The target is a thioredoxin family protein from Mycoplasma sp. Ms02.

Target sequence: MIKEANEINVDVELSTGRKVLVFYANWCGNCNMYKPVLEEYSAKSGVDVIRANIDTEKELVKQFEVQSIPATFIFENGRRVKNFLGYKPLSELETLNPVEACDICNLAIECYCKQC

Starting minibinder: SMSRIKRLIRRIKQSKSDIKMLRNFIRTLTQLIREYRRRKRRRGGGGKSEEELEEEAEQHEIHMFLKRRALRLIRKLKRKIRRLTIKLIRALQ

Computed backbone of the complex, before any changes:
Amino acid sequence: MIKEANEINVDVELSTGRKVLVFYANWCGNCNMYKPVLEEYSAKSGVDVIRANIDTEKELVKQFEVQSIPATFIFENGRRVKNFLGYKPLSELETLNPVEACDICNLAIECYCKQC
Amino acid sequence: SMSRIKRLIRRIKQSKSDIKMLRNFIRTLTQLIREYRRRKRRRGGGGKSEEELEEEAEQHEIHMFLKRRALRLIRKLKRKIRRLTIKLIRALQ
């Protein structure tokens, strides 16, 4: 399910777990094509997707320095870990899912699953 | 009563609900900040790598920042409630 972000709720929504924030506008064709892809991604991965409308959320646009849409920001426990511009098909979004550690990587402090 | 009065009441209720949400968030952040400070004082992380300690410090700074911002938002919402309450009082005359 995709929630709408605003100045009041954005920190609460982004503070825990992996979250995806997407800036959009209703007049943006690429954004409209992206919405159902984001819904499917969220349903399959369990990752929450949150959207901010650039026409109503001017403070968020300024805070994230958004200059073109769609713009995507990935968070882990309140920390921005990645961002990118433009539409991404489902297959590319799925490469962004958390990497499950193999048994060897679970024993180590850091993951080095290049050979898993 | 008038639709304007109903809209004002709904906006006040929403702002109060937003304050409750932010207060709960602040309680959680305050607990996390206190637990980090307790662990640091007790040196309970003595087996942790430098990378792990840096990540914990960064997360702590995020918690501090989010708490400060949530407090500012609560002050802003309280001012909004005051303004809406004045409008509601005038609308009931």

Every structure and binding effect described here was computed, not measured.

The first mutant changed the binder's M to L at position 21, R to Y at position 69 and K to Q at position 76. M21 had rested against target I8, N9 and V12, while R69 and K76 formed salt bridges with target D11 and E7. The predicted effect on binding was strongly negative. No reliable complex emerged, plausibly because both acidic target residues lost their positive partners.

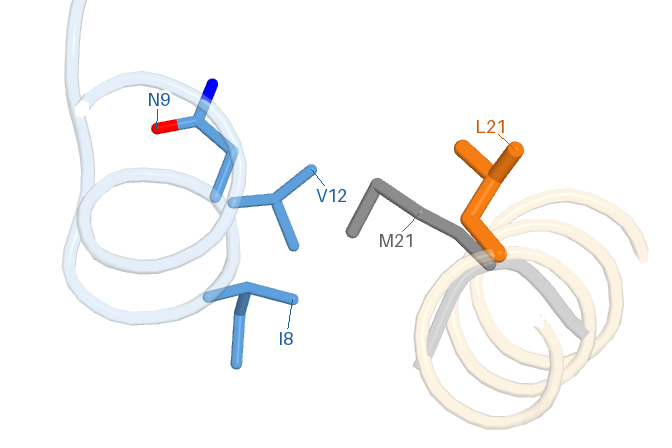
M to L at position 21, overlaid on the earlier pose, with the old side chain gray, the new one orange and target I8, N9 and V12 blue. The close-ups each come from a single predicted structure, whose polar contacts are dashed; the discussion ignores those that don't recur across predictions.

Next came F to R at position 25, E to I at position 51 and E to K at position 58. F25 had covered target D11, V12 and S15, E51 had no steady partner, and E58 paired with target R79. Of the two designs, the incumbent was by far the better predicted binder. The mutant could not be placed with confidence. Charge beside the hydrophobic target V12, or lysine facing target R79, may have been responsible.

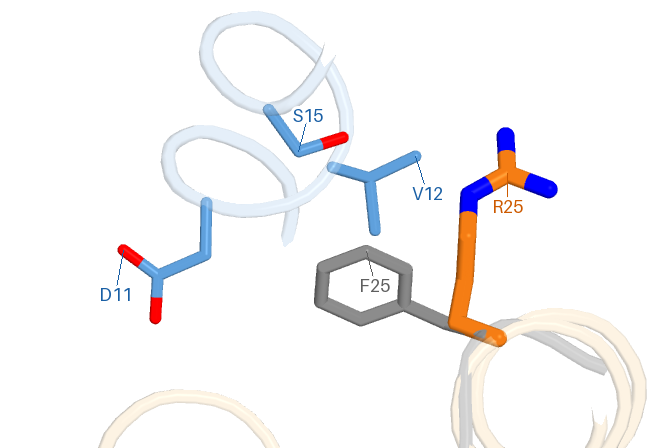
F to R at position 25, overlaid near target D11, V12 and S15.

Another mutant combined F to L at position 25, E to D at position 52 and L to I at position 66. F25 and L66 had both touched target D11, while E52 had no lasting contact. These replacements were expected to lower affinity sharply. The binding mode became uncertain, hinting that shape matters here as well as hydrophobicity.

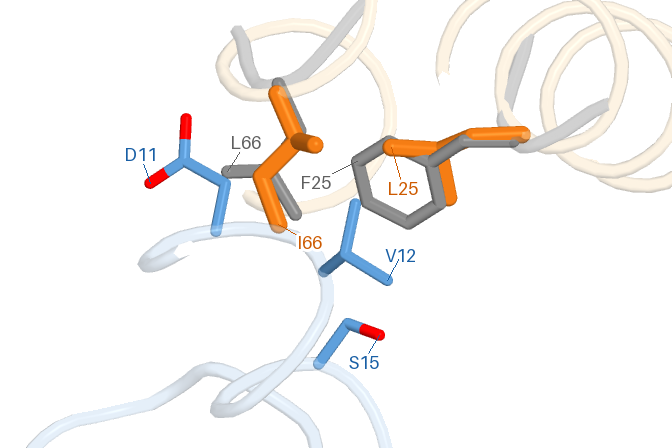
F to L at position 25 and L to I at position 66, overlaid near target D11, V12 and S15.

M to Y at position 21, L to Y at position 66 and R to E at position 69 followed. M21 had lain on target I8, N9 and V12, and the other two met target D11. The mutant showed much poorer modelled binding. It had no dependable pose; glutamate probably repelled target D11, and the tyrosines may have crowded the interface.

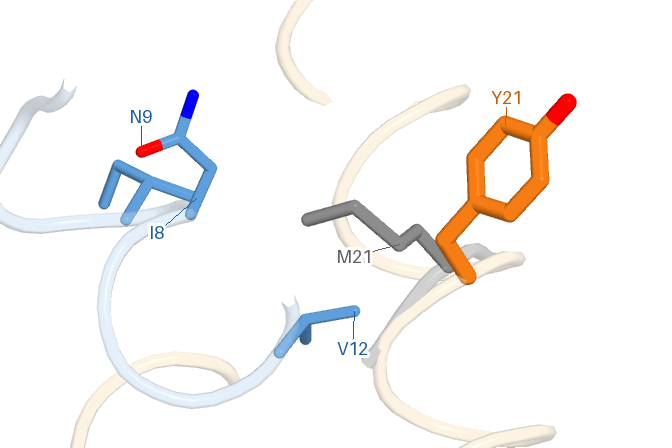
M to Y at position 21, overlaid near target I8, N9 and V12.

Then came F to Y at position 25, K to L at position 76 and L to H at position 77. The old residues had supplied the ring over target V12, the salt bridge to target E7 and packing against target I8. In the prediction, the set appeared to impair binding severely. No clear arrangement was found, perhaps because a charge pair and a neighboring hydrophobic contact were disturbed together.

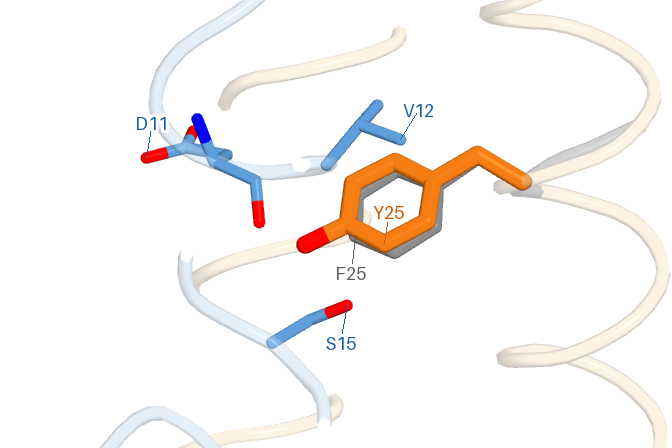
F to Y at position 25, overlaid near target D11, V12 and S15.

The next mutant carried L to K at position 32, E to Y at position 51 and E to I at position 55. None of the old residues had touched the target consistently. The computed outcome was a more stable complex, and this became the incumbent. Y51 packed against and hydrogen bonded to target D103, I55 met target L107, and K32 had no steady partner. The pose shifted, breaking the salt bridge between binder E58 and target R79. The added contacts may have outweighed that loss, though no single replacement can be credited.

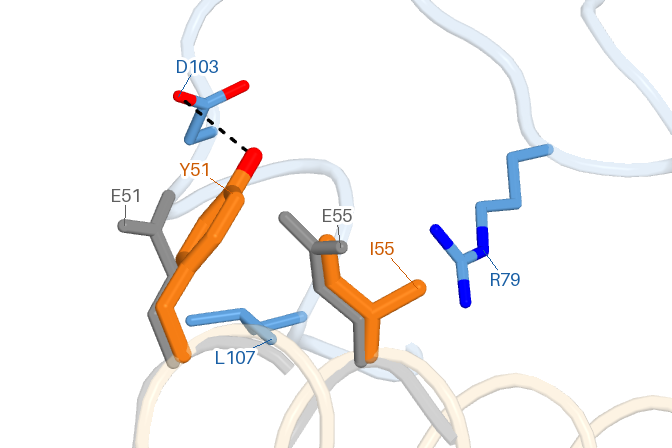
E to Y at position 51 and E to I at position 55, overlaid in the new pose with target R79, D103 and L107.

On that background came E to G at position 58, R to P at position 69 and L to F at position 77. E58 had been lying against target I109, R69 pairing with target D11, and L77 touching target I8. The effect on predicted binding was heavily negative. The binder sat differently, and none of the new residues held a contact. Glycine and proline both tend to destabilize helices, so the binder's second helix may have suffered.

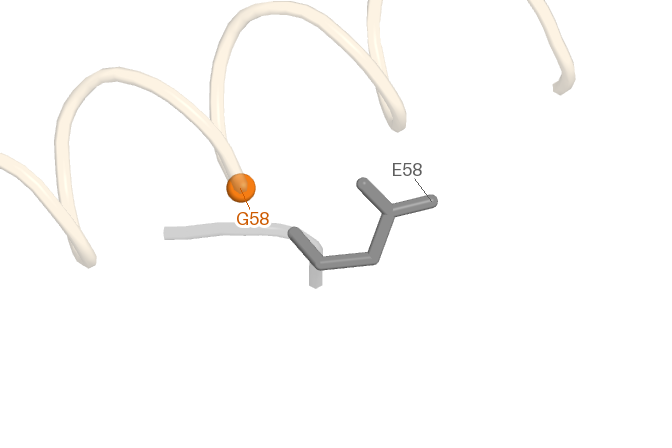
E to G at position 58, overlaid in the new pose, with no target residue close enough to draw.

E to V at position 54, R to H at position 69 and L to I at position 73 were tried together. E54 had no regular partner, R69 bridged to target D11, and L73 leaned on target E7 and I8. Between mutant and incumbent, the prediction favored the incumbent by a wide margin. The mutant's placement was unresolved. Histidine, shorter and mostly neutral, was probably a poor substitute in the salt bridge.

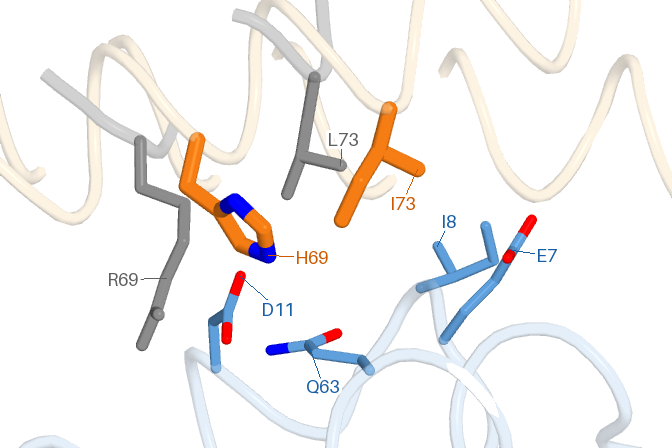
L to I at position 73 and R to H at position 69, with target E7, I8, D11 and Q63.

Another set was R to A at position 42, M to R at position 64 and F to M at position 65, all sites without stable target contacts. It was expected to raise affinity, and all three replacements were carried forward. The new residues made no stable contacts either, so the interface does not explain the gain.

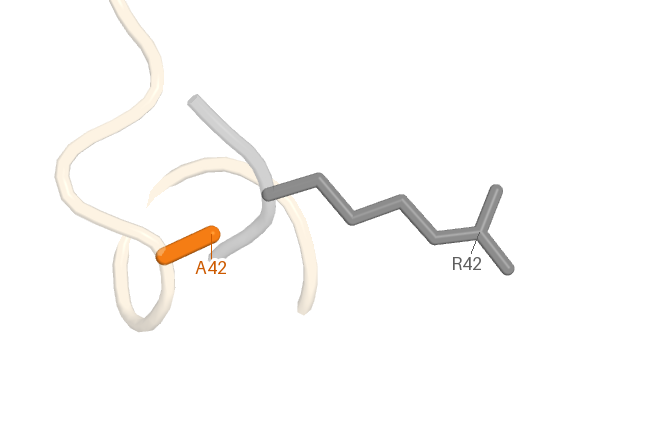
R to A at position 42, with no target residue close enough to draw.

Next were F to L at position 25, E to D at position 58 and L to D at position 77. F25 had covered target D11, V12 and S15, E58 grazed target I109 and Y112, and L77 sat against target I8. This mutant showed far weaker computed binding. No trustworthy pose resulted. Aspartate beside the nonpolar target I8 was a likely liability, as was losing the ring at position 25.

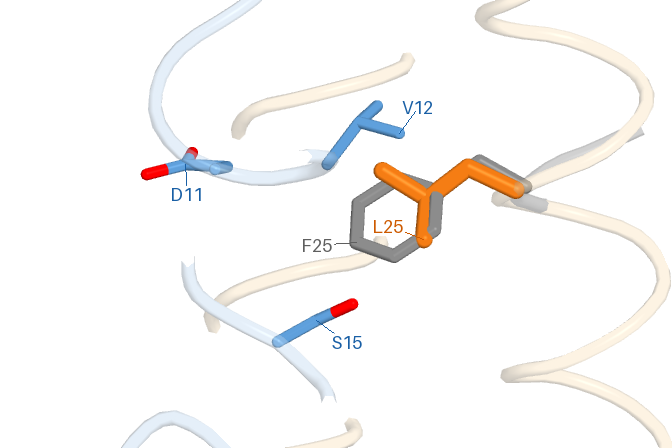
F to L at position 25, overlaid near target D11, V12 and S15.

D to Y at position 18, F to M at position 25 and L to Y at position 73 made up the following mutant. D18 and L73 had both contacted target I8, and F25 the patch around target V12. The combination appeared to damage modelled binding badly. Docking was uncertain; two bulky rings may not fit around target I8, and methionine may not reproduce phenylalanine's flat face.

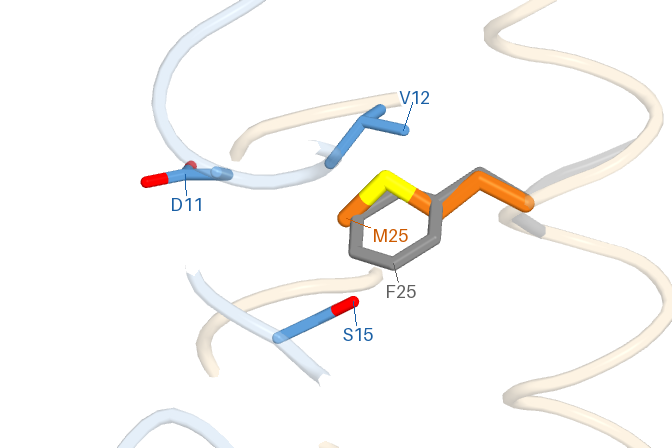
F to M at position 25, overlaid near target D11, V12 and S15.

Then came E to R at position 61, I to V at position 62 and H to N at position 63. Only I62 had steady contacts, with target G78 and R79. The predicted result was a stabilized complex, making this the incumbent. V62 kept both contacts, while R61 and N63 had no firm partners. The pose shifted: binder Q59 gained packing against target N77 and R79 and a hydrogen bond to the latter, while binder I55 left target L107. The smaller valine may have let Q59 settle closer, but it was never tested alone.

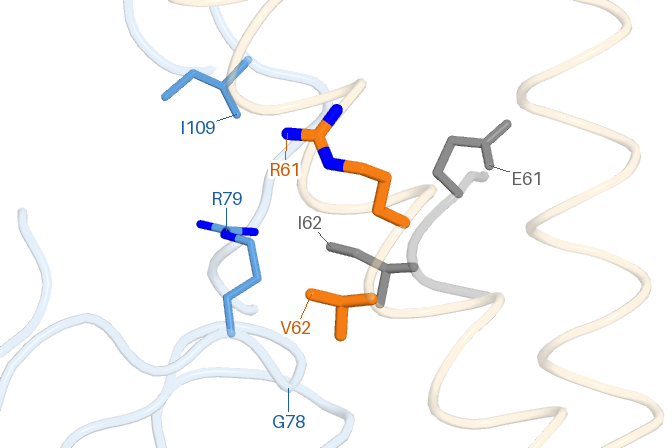
I to V at position 62 and E to R at position 61, with target G78, R79 and I109.

That design received F to E at position 25, E to A at position 52 and E to R at position 58. F25 had lain across target D11, V12 and S15, E52 had no fixed partner, and E58 rested on target R79. The computed effect on binding was strongly negative. No credible complex was obtained. Repulsion is a reasonable guess, with glutamate introduced near target D11 and arginine near target R79.

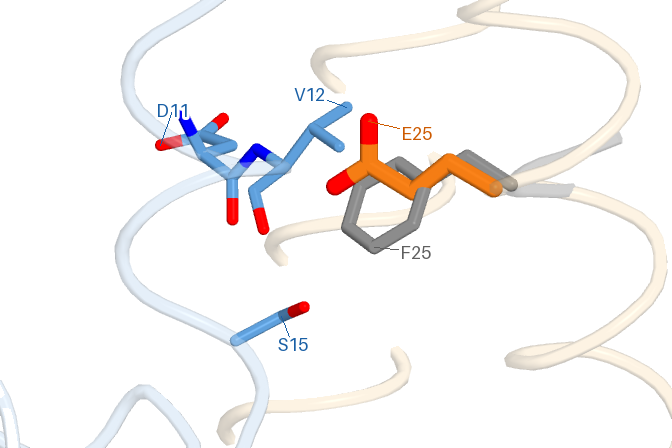
F to E at position 25, overlaid near target D11, V12 and S15.

Another mutant had F to Y at position 25, I to L at position 55 and L to K at position 77. F25 had occupied its usual patch, I55 just brushed target R79, and L77 met target I8. Of the pair, the incumbent was predicted to bind much better. The mutant lacked a well-defined pose. Lysine probably suited target I8 poorly, in keeping with the other mutants that gave up L77.

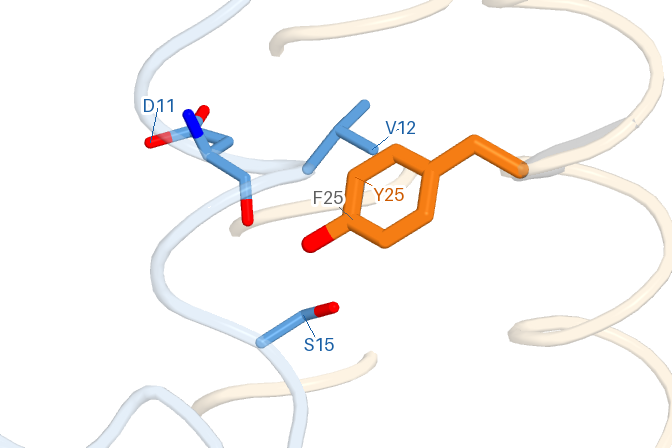
F to Y at position 25, overlaid near target D11, V12 and S15.

F to Y at position 25 was also combined with K to L at position 32 and I to M at position 55. F25 had covered target D11, V12 and S15, K32 had no steady contact, and I55 skimmed target R79. Affinity was expected to fall steeply. Y25 kept the same partners, L32 remained unengaged, and M55 reached target I104, A108 and Y112. The pose shifted, however: binder E58 left target R79, and binder Q59 lost its backbone hydrogen bond and packing with target N77. The new packing apparently did not make up for those losses, though the tyrosine hydroxyl may also have carried a cost.

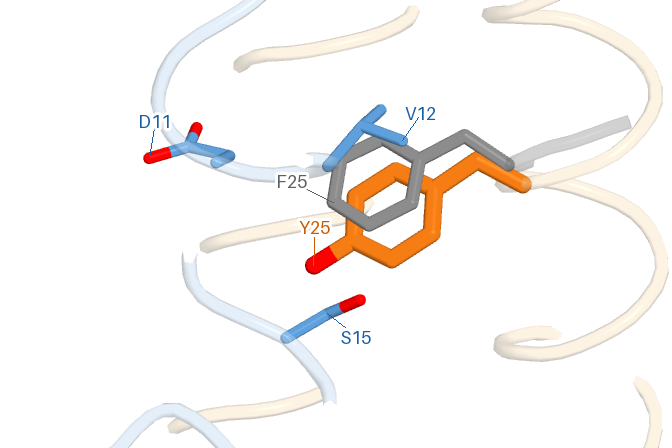
F to Y at position 25, with target D11, V12 and S15.

K to S at position 32, I to V at position 55 and E to D at position 58 came next. K32 had no regular partner, while I55 lightly touched target R79 and E58 lay against it. The mutant showed poorer predicted binding. S32 made no steady contact, V55 met target L107, and D58 formed a salt bridge with target R79, but binder Q59 lost its packing on target N77. That loss may have mattered more than the gains, although the contacts do not settle it.

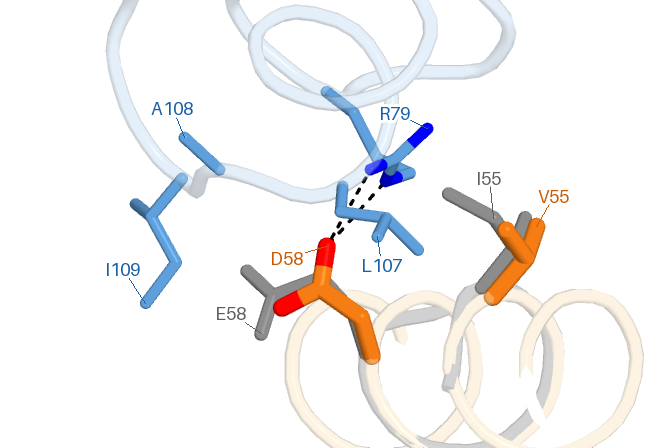
E to D at position 58 and I to V at position 55, overlaid in the new pose with target R79, L107, A108 and I109.

A further mutant carried L to F at position 22, E to L at position 52 and R to K at position 69. L22 had only grazed target I8 and V12, E52 had no lasting contact, and R69 paired with target D11. These replacements appeared to impair computed binding greatly. No convincing pose was found even though position 69 stayed positive. Lysine may lack arginine's reach and hydrogen bonding geometry, or F22 may have crowded the site.

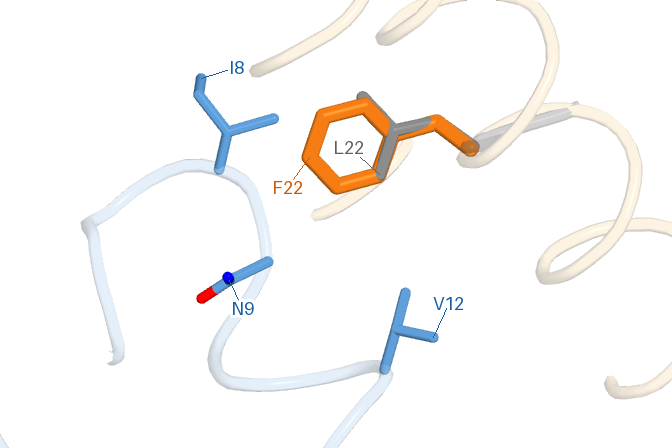
L to F at position 22, overlaid near target I8, N9 and V12.

The best design overall was predicted to bind far better than the start. It carried K32, Y51 and I55, then A42, R64 and M65, and then R61, V62 and N63 from the accepted mutants.

Final sequence: SMSRIKRLIRRIKQSKSDIKMLRNFIRTLTQKIREYRRRKRARGGGGKSEYELEIEAEQHRVNRMLKRRALRLIRKLKRKIRRLTIKLIRALQ

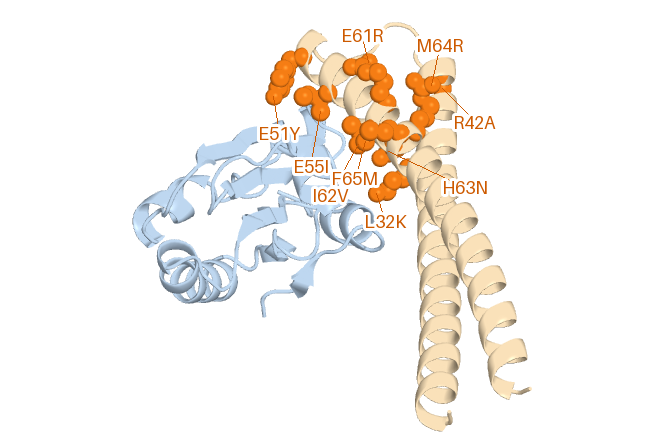
The final complex, with the target pale blue, the binder pale orange and side chains that differ from the start as orange spheres.

For this target, the predictions favor a closely fitted, largely hydrophobic surface around target I8 and V12, supplied by binder M21, F25, L73 and L77, with D18 also touching target I8. Beside it they favor positive partners for the target's acids: binder R69 for target D11, against which binder L66 also rests, and binder K76 for target E7. Every mutant that replaced F25, R69 or L77 fared much worse, even with similar side chains, although each carried other replacements too.

At target N77, G78 and R79, the predictions favor a compact hydrophobic residue such as binder V62, a hydrogen bonding glutamine at position 59, and E58 lying against target R79. A salt bridge to that arginine was neither necessary nor sufficient for a predicted gain, and the contacts with target D103 and L107 were not part of the final interface.

The predictions argue against new charges or extra bulk around target I8 and V12, like charges facing target D11 or R79, helix breakers in the binder's second helix, and changes that pull binder Q59 off target N77. The predicted gains all came from leaving the residues around target I8 and V12 alone and varying the edge of the interface or positions outside it.